The target was a BON domain-containing protein from Paraburkholderia.

Target sequence: MTEASGGMTAPINPKDNFALRRRVYAAIAQHKEINAGNISVVVKRGVVTLDGTVADASQVGEATEITKGVPGVTSVTNRLTVKKPFGSQ

Starting binder sequence: SDLDDAELEAIGAQIMLFRNNDGGYTIRVYALVSEMTEKNAEKIYRRIKRIKKKVGGKVTIKLRFEDDDDDLSEDEKKKRKSILRKYIKELNQ

Computed backbone of the complex, before any changes:
């Protein structure tokens, strides 16, 4: 049985997901140290999943907090990993 | 940079272009499972092909589906996803 109790909001219009993704990428892009092109932003019903890589461990938390602040995001699932250091094989 | 294309969004797709540090490009494709038909996959394919031709360099295409209809069976989701994945595989050669 799907969750349809009175405490749940209506499903988000799919076009709202595209606008939300644009807002997330725009917010991340304001932080020049983060390479937004390495981050996948998947949206479902206001839940945003971040996948891909960032340059260091601090950026995992930073990208997550930036995304949480975007209007329309209800929660963030963080699957980001840190890219290997330069010169590592 | 982001690609804003109302026609693609009307068929449940969003395409974004990023320049990589190595001078190549990444095209990120987001597609709704609920909107994935052969016709829509072909339209998405043609847009990506045009972008790839325009930038002219190394292009990596990353595809993510959004499962926006909880009533679809896993088998139906697989069938819909396979439509666009076939086109993307061709473009990544």
């Amino acid at each position: 049985m799907t969750e349809a109790s009175g405490g749940m909001t209506a499903p988000i219009n799919p076009k709202d997901n595209f606008a939300l993704r644009r807002r997330v990428y725009a917010a991340i892009a304001q932080h020049k140290e983060i390479n937004a092109g390495n981050i996948s932003v998947v949206v479902k019903r206001g839940v945003v999943t971040l996948d891909g890589t960032v340059a260091d461990a601090s950026q995992v938390g930073e990208a997550t907090e930036i995304t949480k602040g975007v209007p329309g995001v209800t929660s963030v699932t963080n699957r980001l990993t840190v890219k290997k250091p330069f010169g590592s094989q | 940079s982001d690609l804003d294309d109302a026609e693609l969004e009307a068929i449940g797709a969003q395409i974004m272009l990023f320049r990589n540090n190595d001078g190549g490009y990444t095209i990120r494709v987001y597609a709704l499972v609920s909107e994935m038909t052969e016709k829509n996959a072909e339209k998405i394919y043609r847009r990506i092909k045009r972008i790839k031709k325009k930038v002219g360099g190394k292009v990596t295409i990353k595809l993510r589906f959004e499962d926006d209809d909880d009533d679809l069976s896993e088998d139906e989701k697989k069938k819909r996803k396979s439509i666009l994945r076939k086109y993307i595989k061709e473009l990544n050669q």

All structures and outcomes below were computed, and none was confirmed by experiment.

## Candidate 1

With p.Ala10Glu and p.Asn21Leu, the binder was predicted to bind more tightly than the starting design. In a binder loop, Asn21 had only grazed target Asn35, whereas leucine packed against it. Position 10, in the first helix, remained at the fringe of target Lys15, and binder Thr26 gained packing on target Gly37. The closer packing may explain the gain, although neither swap was tested alone. This candidate became the parent sequence.

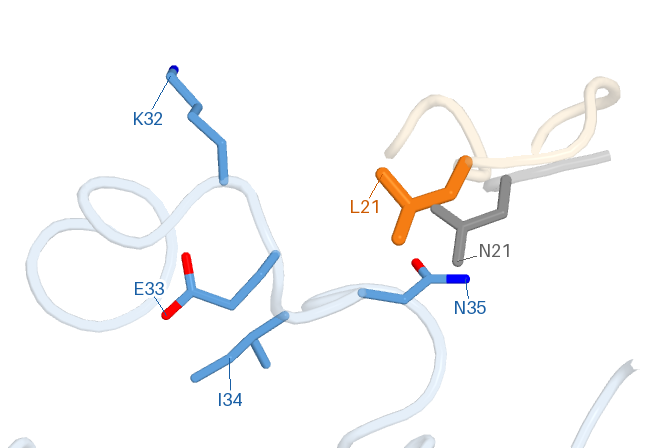
The p.Asn21Leu swap near target Glu33 and Asn35, with the old binder overlaid on the new pose, the old side chain gray, the new one orange and target residues blue. These views use one predicted model apiece and draw its polar contacts as dashes; the text counts only contacts that most of the models share.

## Candidate 2

The pair p.Glu9Val and p.Arg28His was predicted to be tolerated, leaving binding about unchanged. Valine in the first helix gave up the salt bridge to target Arg22 but packed on target Lys15 and Phe18. In the second strand, histidine kept arginine's hydrogen bond to the target's Gly37 backbone and lost the one to Ile39. New packing may have offset the lost polar contacts. The parent sequence was retained.

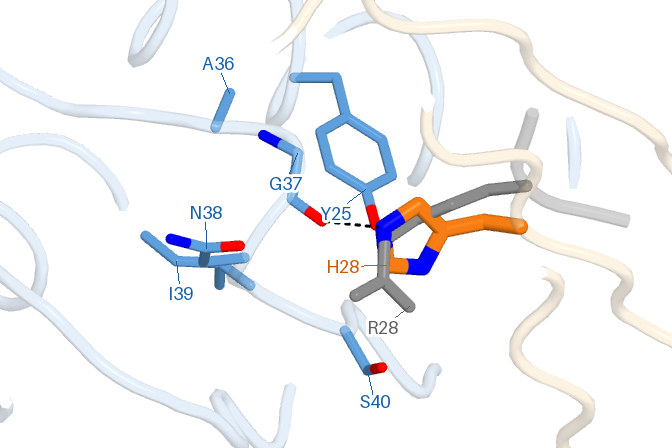
The p.Arg28His swap beside target Gly37, Ile39 and Ser40.

## Candidate 3

Computed binding went up with p.Met16Phe, p.Ile48Ala and p.Arg64Phe. In the first strand, Met16 had packed on target Arg21 and Tyr25, and phenylalanine also reached Arg22. In the third strand, position 64 exchanged a hydrogen bond to target Ser40 and a salt bridge to Asp51 for packing on Val42. Binder Glu10 now paired with target Lys15, while position 48, in the second helix, had no steady target contact before or after.

Aromatic rings pack well against valine and the hydrocarbon stems of arginines, so either phenylalanine could have helped. All three swaps entered the parent sequence.

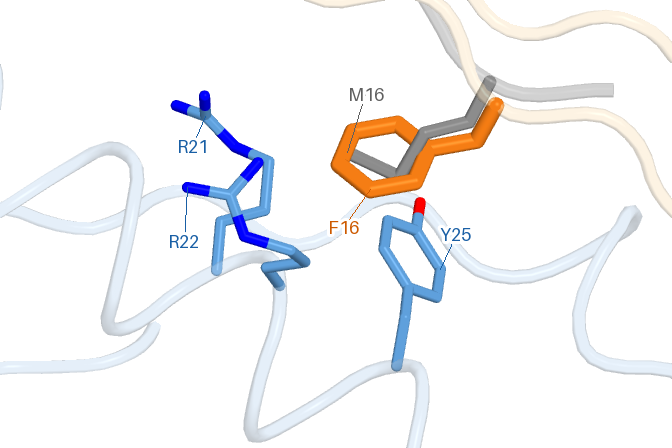
The p.Met16Phe swap beside target Arg21, Arg22 and Tyr25.

## Candidate 4

Combining p.Gln14Ile and p.Arg28Phe was expected to reduce affinity sharply. Gln14, in the first strand, had hydrogen-bonded to target Arg21 and the backbone of target Phe18; isoleucine kept only the packing on Phe18. Binder Phe28 packed on target Tyr25, Gly37 and Ile39 but lost arginine's backbone hydrogen bonds. Stripping polar anchors from both strands probably accounted for the decline, and the swaps were dropped.

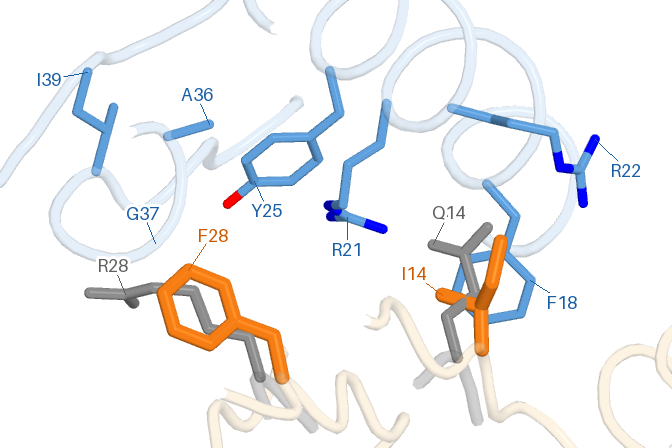
The p.Gln14Ile and p.Arg28Phe swaps among target Phe18, Arg21, Tyr25, Gly37 and Ile39.

## Candidate 5

The reversions p.Glu10Ala and p.Phe16Met had a negative predicted effect. Alanine replaced the salt bridge to target Lys15 with a backbone hydrogen bond, and methionine no longer reached target Arg22. Binder Tyr30 also lost its packing on target Tyr25. This suggested that Glu10, Phe16 or both were useful, so both stayed.

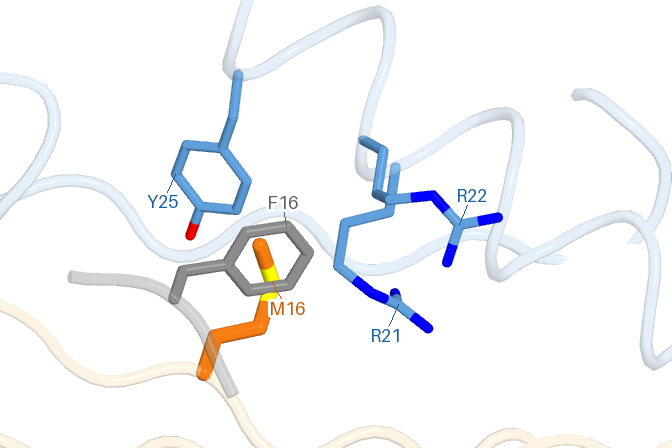
The p.Phe16Met swap next to target Arg21, Arg22 and Tyr25.

## Candidate 6

A binder carrying p.Gln14Asp and p.Arg28Phe was predicted to bind far more weakly. Aspartate formed salt bridges with target Arg21 and Arg22 but lost glutamine's bond to the backbone of target Phe18. Binder Phe28 packed only on target Gly37. Complementary charge apparently could not make up for the lost backbone bonds at these positions. Neither swap was kept.

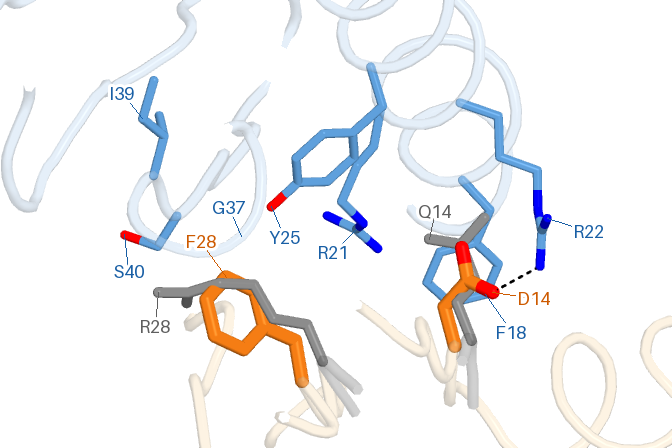
The p.Gln14Asp and p.Arg28Phe swaps with target Phe18, Arg21, Arg22 and Gly37.

## Candidate 7

Together, p.Glu9Asp, p.Thr26Asp and p.Lys62Trp were predicted to be severely damaging. Asp9 preserved glutamate's contacts with target Phe18 and Arg22. In the second strand, Asp26 merely brushed target Gly37, where threonine had packed, and binder Arg28 lost its bond to the target's Ile39 backbone. Trp62, in the third strand, lacked even lysine's faint contact with target Asn38. A carboxylate may be unwelcome so near backbone carbonyls, but the contacts did not fully explain so large a drop. The parent sequence stood.

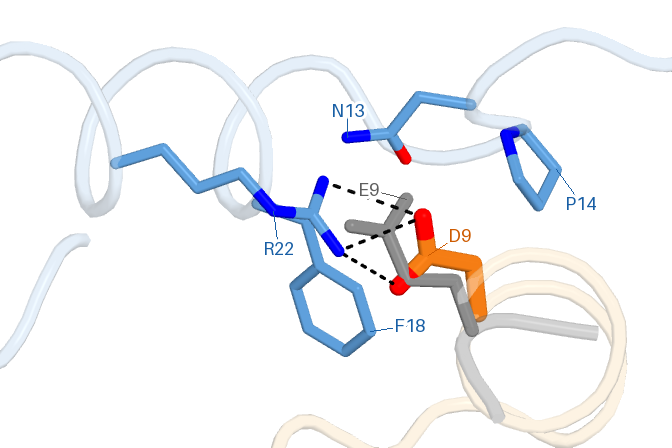
The p.Glu9Asp swap near target Phe18 and Arg22.

## Candidate 8

Computed binding fell steeply with p.Gln14Arg, p.Phe16Tyr and p.Glu66Gln. No reliable pose emerged, so the new contacts could not be read. In the parent sequence, all three positions had touched target Arg21, with Glu66 of the third strand supplying a salt bridge. Adding a positive charge and removing a negative one beside that arginine was plausibly unfavorable. The candidate was discarded.

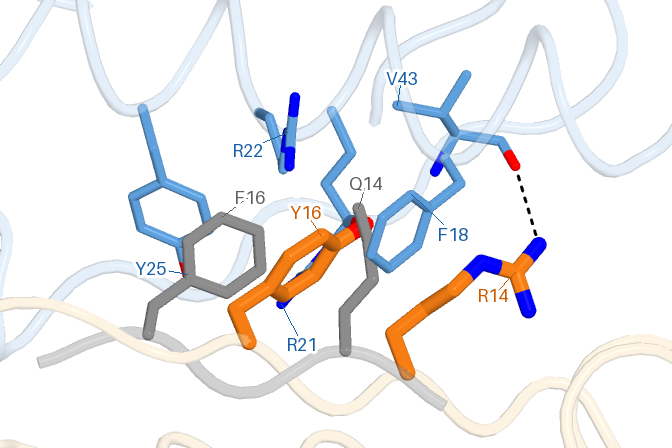
The p.Gln14Arg and p.Phe16Tyr swaps with target Phe18, Arg21, Arg22 and Tyr25.

## Candidate 9

For p.Glu10Arg, p.Phe16Tyr and p.Glu66Ser, the predicted effect was strongly negative. Arg10 made no steady contact in place of the salt bridge to target Lys15, and Ser66 scarcely reached target Arg21. Tyr16 kept phenylalanine's packing and added a hydrogen bond to the target's Arg22 backbone. The lost charge pairs seemed the likelier cause, though tyrosine could not be cleared. None was carried forward.

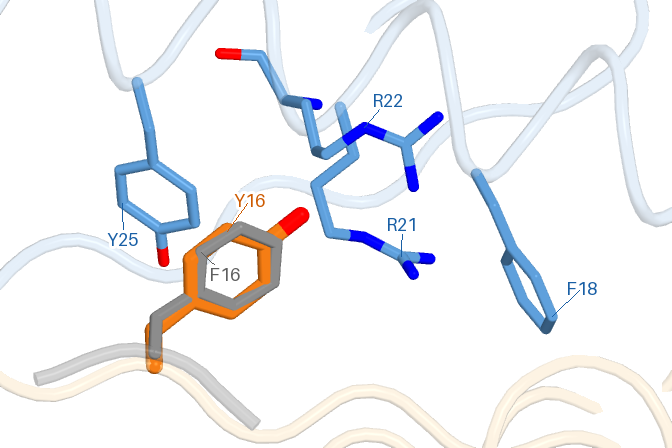
The p.Phe16Tyr swap alongside target Arg21, Arg22 and Tyr25.

## Candidate 10

The swaps p.Glu10Leu and p.Phe18Lys were expected to reduce affinity greatly. The binder's own Phe18, in the first strand, had rested on target Tyr25, Ala36 and Gly37; lysine touched only Gly37, and the pose shifted. Leu10 held target Lys15 by a backbone hydrogen bond instead of a salt bridge. A flexible, charged chain was probably a poor substitute for a ring on this largely nonpolar patch. The parent sequence was unchanged.

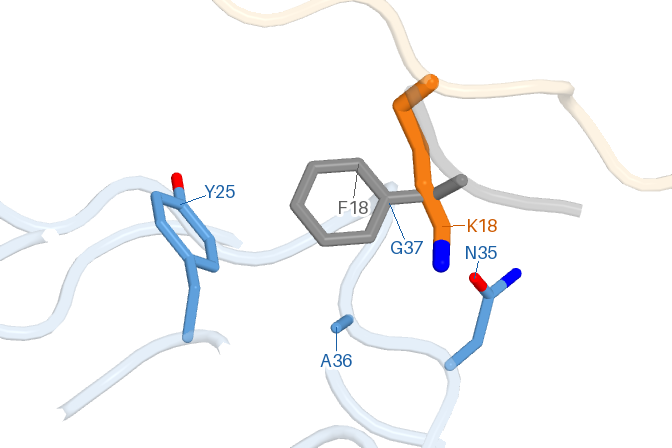
The p.Phe18Lys swap by target Tyr25, Ala36 and Gly37.

## Candidate 11

With p.Ala13Tyr and p.Phe18Asn, much weaker binding was predicted. Tyr13, in the first strand, only skimmed target Phe18, as alanine had. Binder Asn18 kept target Gly37 but lost Tyr25 and Ala36, and the pose moved again. Since the contacts at position 13 hardly changed, the missing ring was the stronger suspect. Both swaps were left behind.

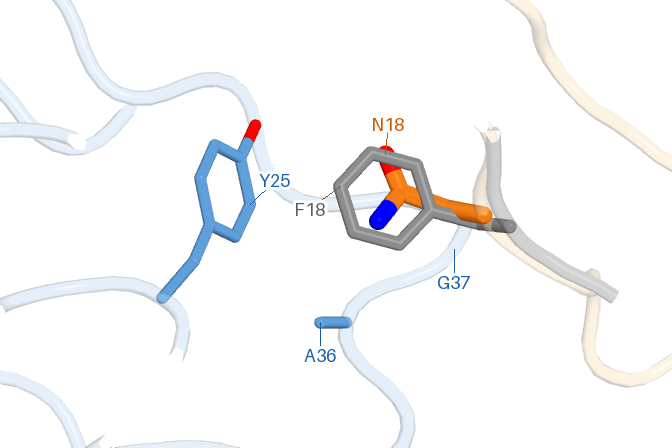
The p.Phe18Asn swap near target Tyr25, Ala36 and Gly37, with the old binder overlaid on the new pose.

## Candidate 12

Introducing p.Phe16Leu, p.Phe64Tyr and p.Glu66Phe sent computed binding far down. Leu16, like methionine before it, missed target Arg22, while Tyr64 still packed on target Val42. Phe66 traded the salt bridge to target Arg21 for packing on target Phe18, and binder Leu32 lost contact with target Pro14 and Phe18. Hydrophobic bulk apparently did not replace the charge pair, although the swaps could not be separated. None was adopted.

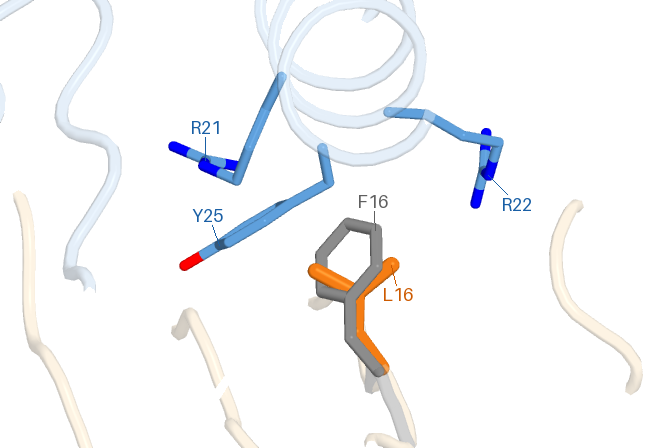
The p.Phe16Leu swap with target Arg21, Arg22 and Tyr25.

## Candidate 13

The combination of p.Phe18Asn and p.Leu21Lys was predicted to be highly damaging. Binder Lys21 still packed on target Asn35, as leucine had, but binder Asn18 again lost target Tyr25 and Ala36. As in the other candidates lacking this ring, binder Thr26 came off target Gly37, suggesting that the ring helped seat its neighbor. The parent sequence remained in place.

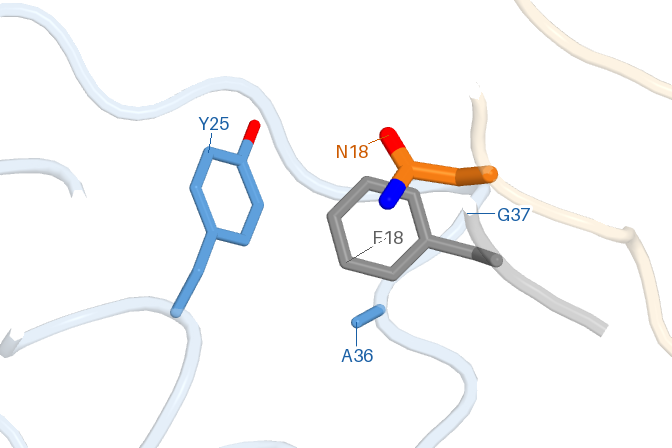
The p.Phe18Asn swap beside target Tyr25, Ala36 and Gly37.

## Candidate 14

A binder with p.Arg28Phe and p.Glu66Asp was predicted to bind more weakly. Asp66 preserved the salt bridge to target Arg21, whereas Phe28 packed on target Gly37 and Ile39 without bonding to their backbone. The binder's Glu10 salt bridge and Thr26 packing also disappeared. The decline was milder than when p.Arg28Phe accompanied a swap of Gln14, hinting that glutamine mattered in its own right. This pair was not retained.

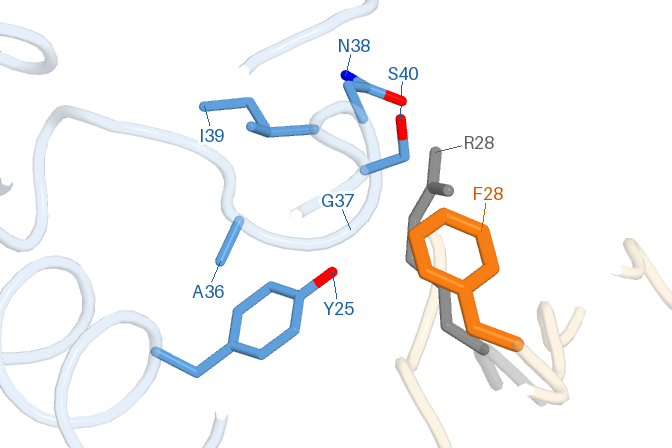
The p.Arg28Phe swap near target Gly37, Ile39 and Ser40.

## Candidate 15

The set p.Tyr30Glu, p.Lys62Asn and p.Glu66Trp had a large negative predicted effect. Tyr30, in the second strand, had packed on target Arg21, Tyr25 and Val41, hydrogen-bonding to Tyr25 and the Val41 backbone. Glutamate paired with Arg21 and kept the Tyr25 bond, but lost Val41 entirely. Trp66 packed on target Arg21 and Val42 without a salt bridge, and Asn62 made no steady contact. Moving the acid to position 30 seemingly could not compensate for the missing tyrosine, and the swaps were rejected.

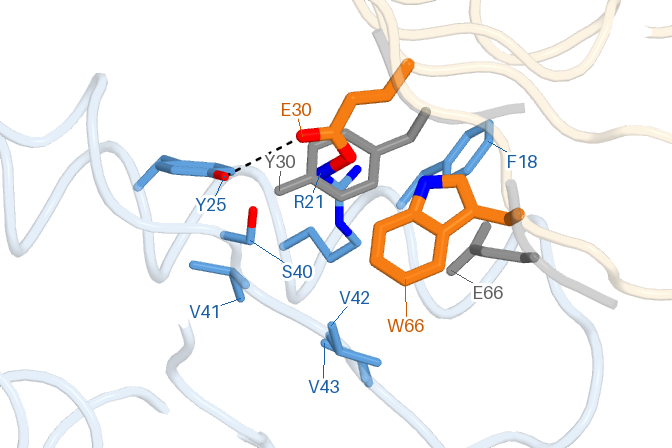
The p.Tyr30Glu and p.Glu66Trp swaps among target Arg21, Tyr25, Val41 and Val42.

## Candidate 16

Computed binding dropped heavily with p.Gln14Val and p.Phe64Arg. Valine packed on target Phe18 but lost glutamine's hydrogen bonds. Arg64 packed on target Val42 without regaining its original polar contacts, and binder Glu10 lost its salt bridge. The missing glutamine fitted the earlier pattern, though the reversion may also have contributed. The parent sequence was kept.

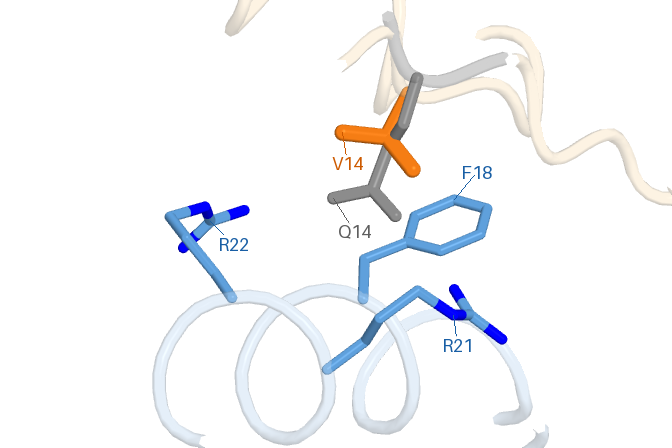
The p.Gln14Val swap by target Phe18, Arg21 and Arg22.

## What the predictions favored

Candidate 3 was the best overall and was predicted to bind far more tightly than the start, with a confidently modelled interface. It carried p.Ala10Glu, p.Met16Phe, p.Asn21Leu, p.Ile48Ala and p.Arg64Phe.

Final binder sequence: SDLDDAELEEIGAQIFLFRNLDGGYTIRVYALVSEMTEKNAEKIYRRAKRIKKKVGGKVTIKLFFEDDDDDLSEDEKKKRKSILRKYIKELNQ

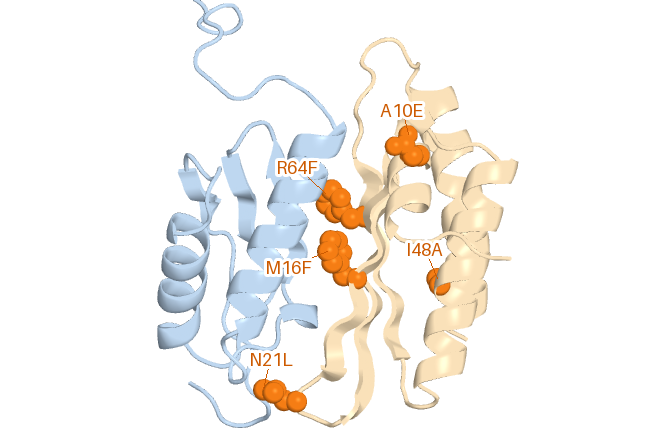
The final complex, with the target pale blue, the binder pale orange and side chains that differ from the start as orange spheres.

Because swaps always came in groups, each preference was an inference. The predictions favored aromatic binder residues around target Tyr25: Phe16 toward Arg21 and Arg22, Phe18 over Ala36 and Gly37, and Tyr30 reaching Val41. They also favored hydrogen bonds to the target backbone, from Gln14 to target Phe18 and from Arg28 to target Gly37, with histidine at 28 tolerated alongside Val9. Acids at binder positions 10 and 66 suited target Lys15 and Arg21, while binder Leu21, Thr26, Leu32 and Phe64 supplied further packing.

The changes to avoid, by these predictions, were replacing binder Gln14, putting polar side chains in place of the rings at 18 or 30, placing phenylalanine at 28 and removing the acid at 66.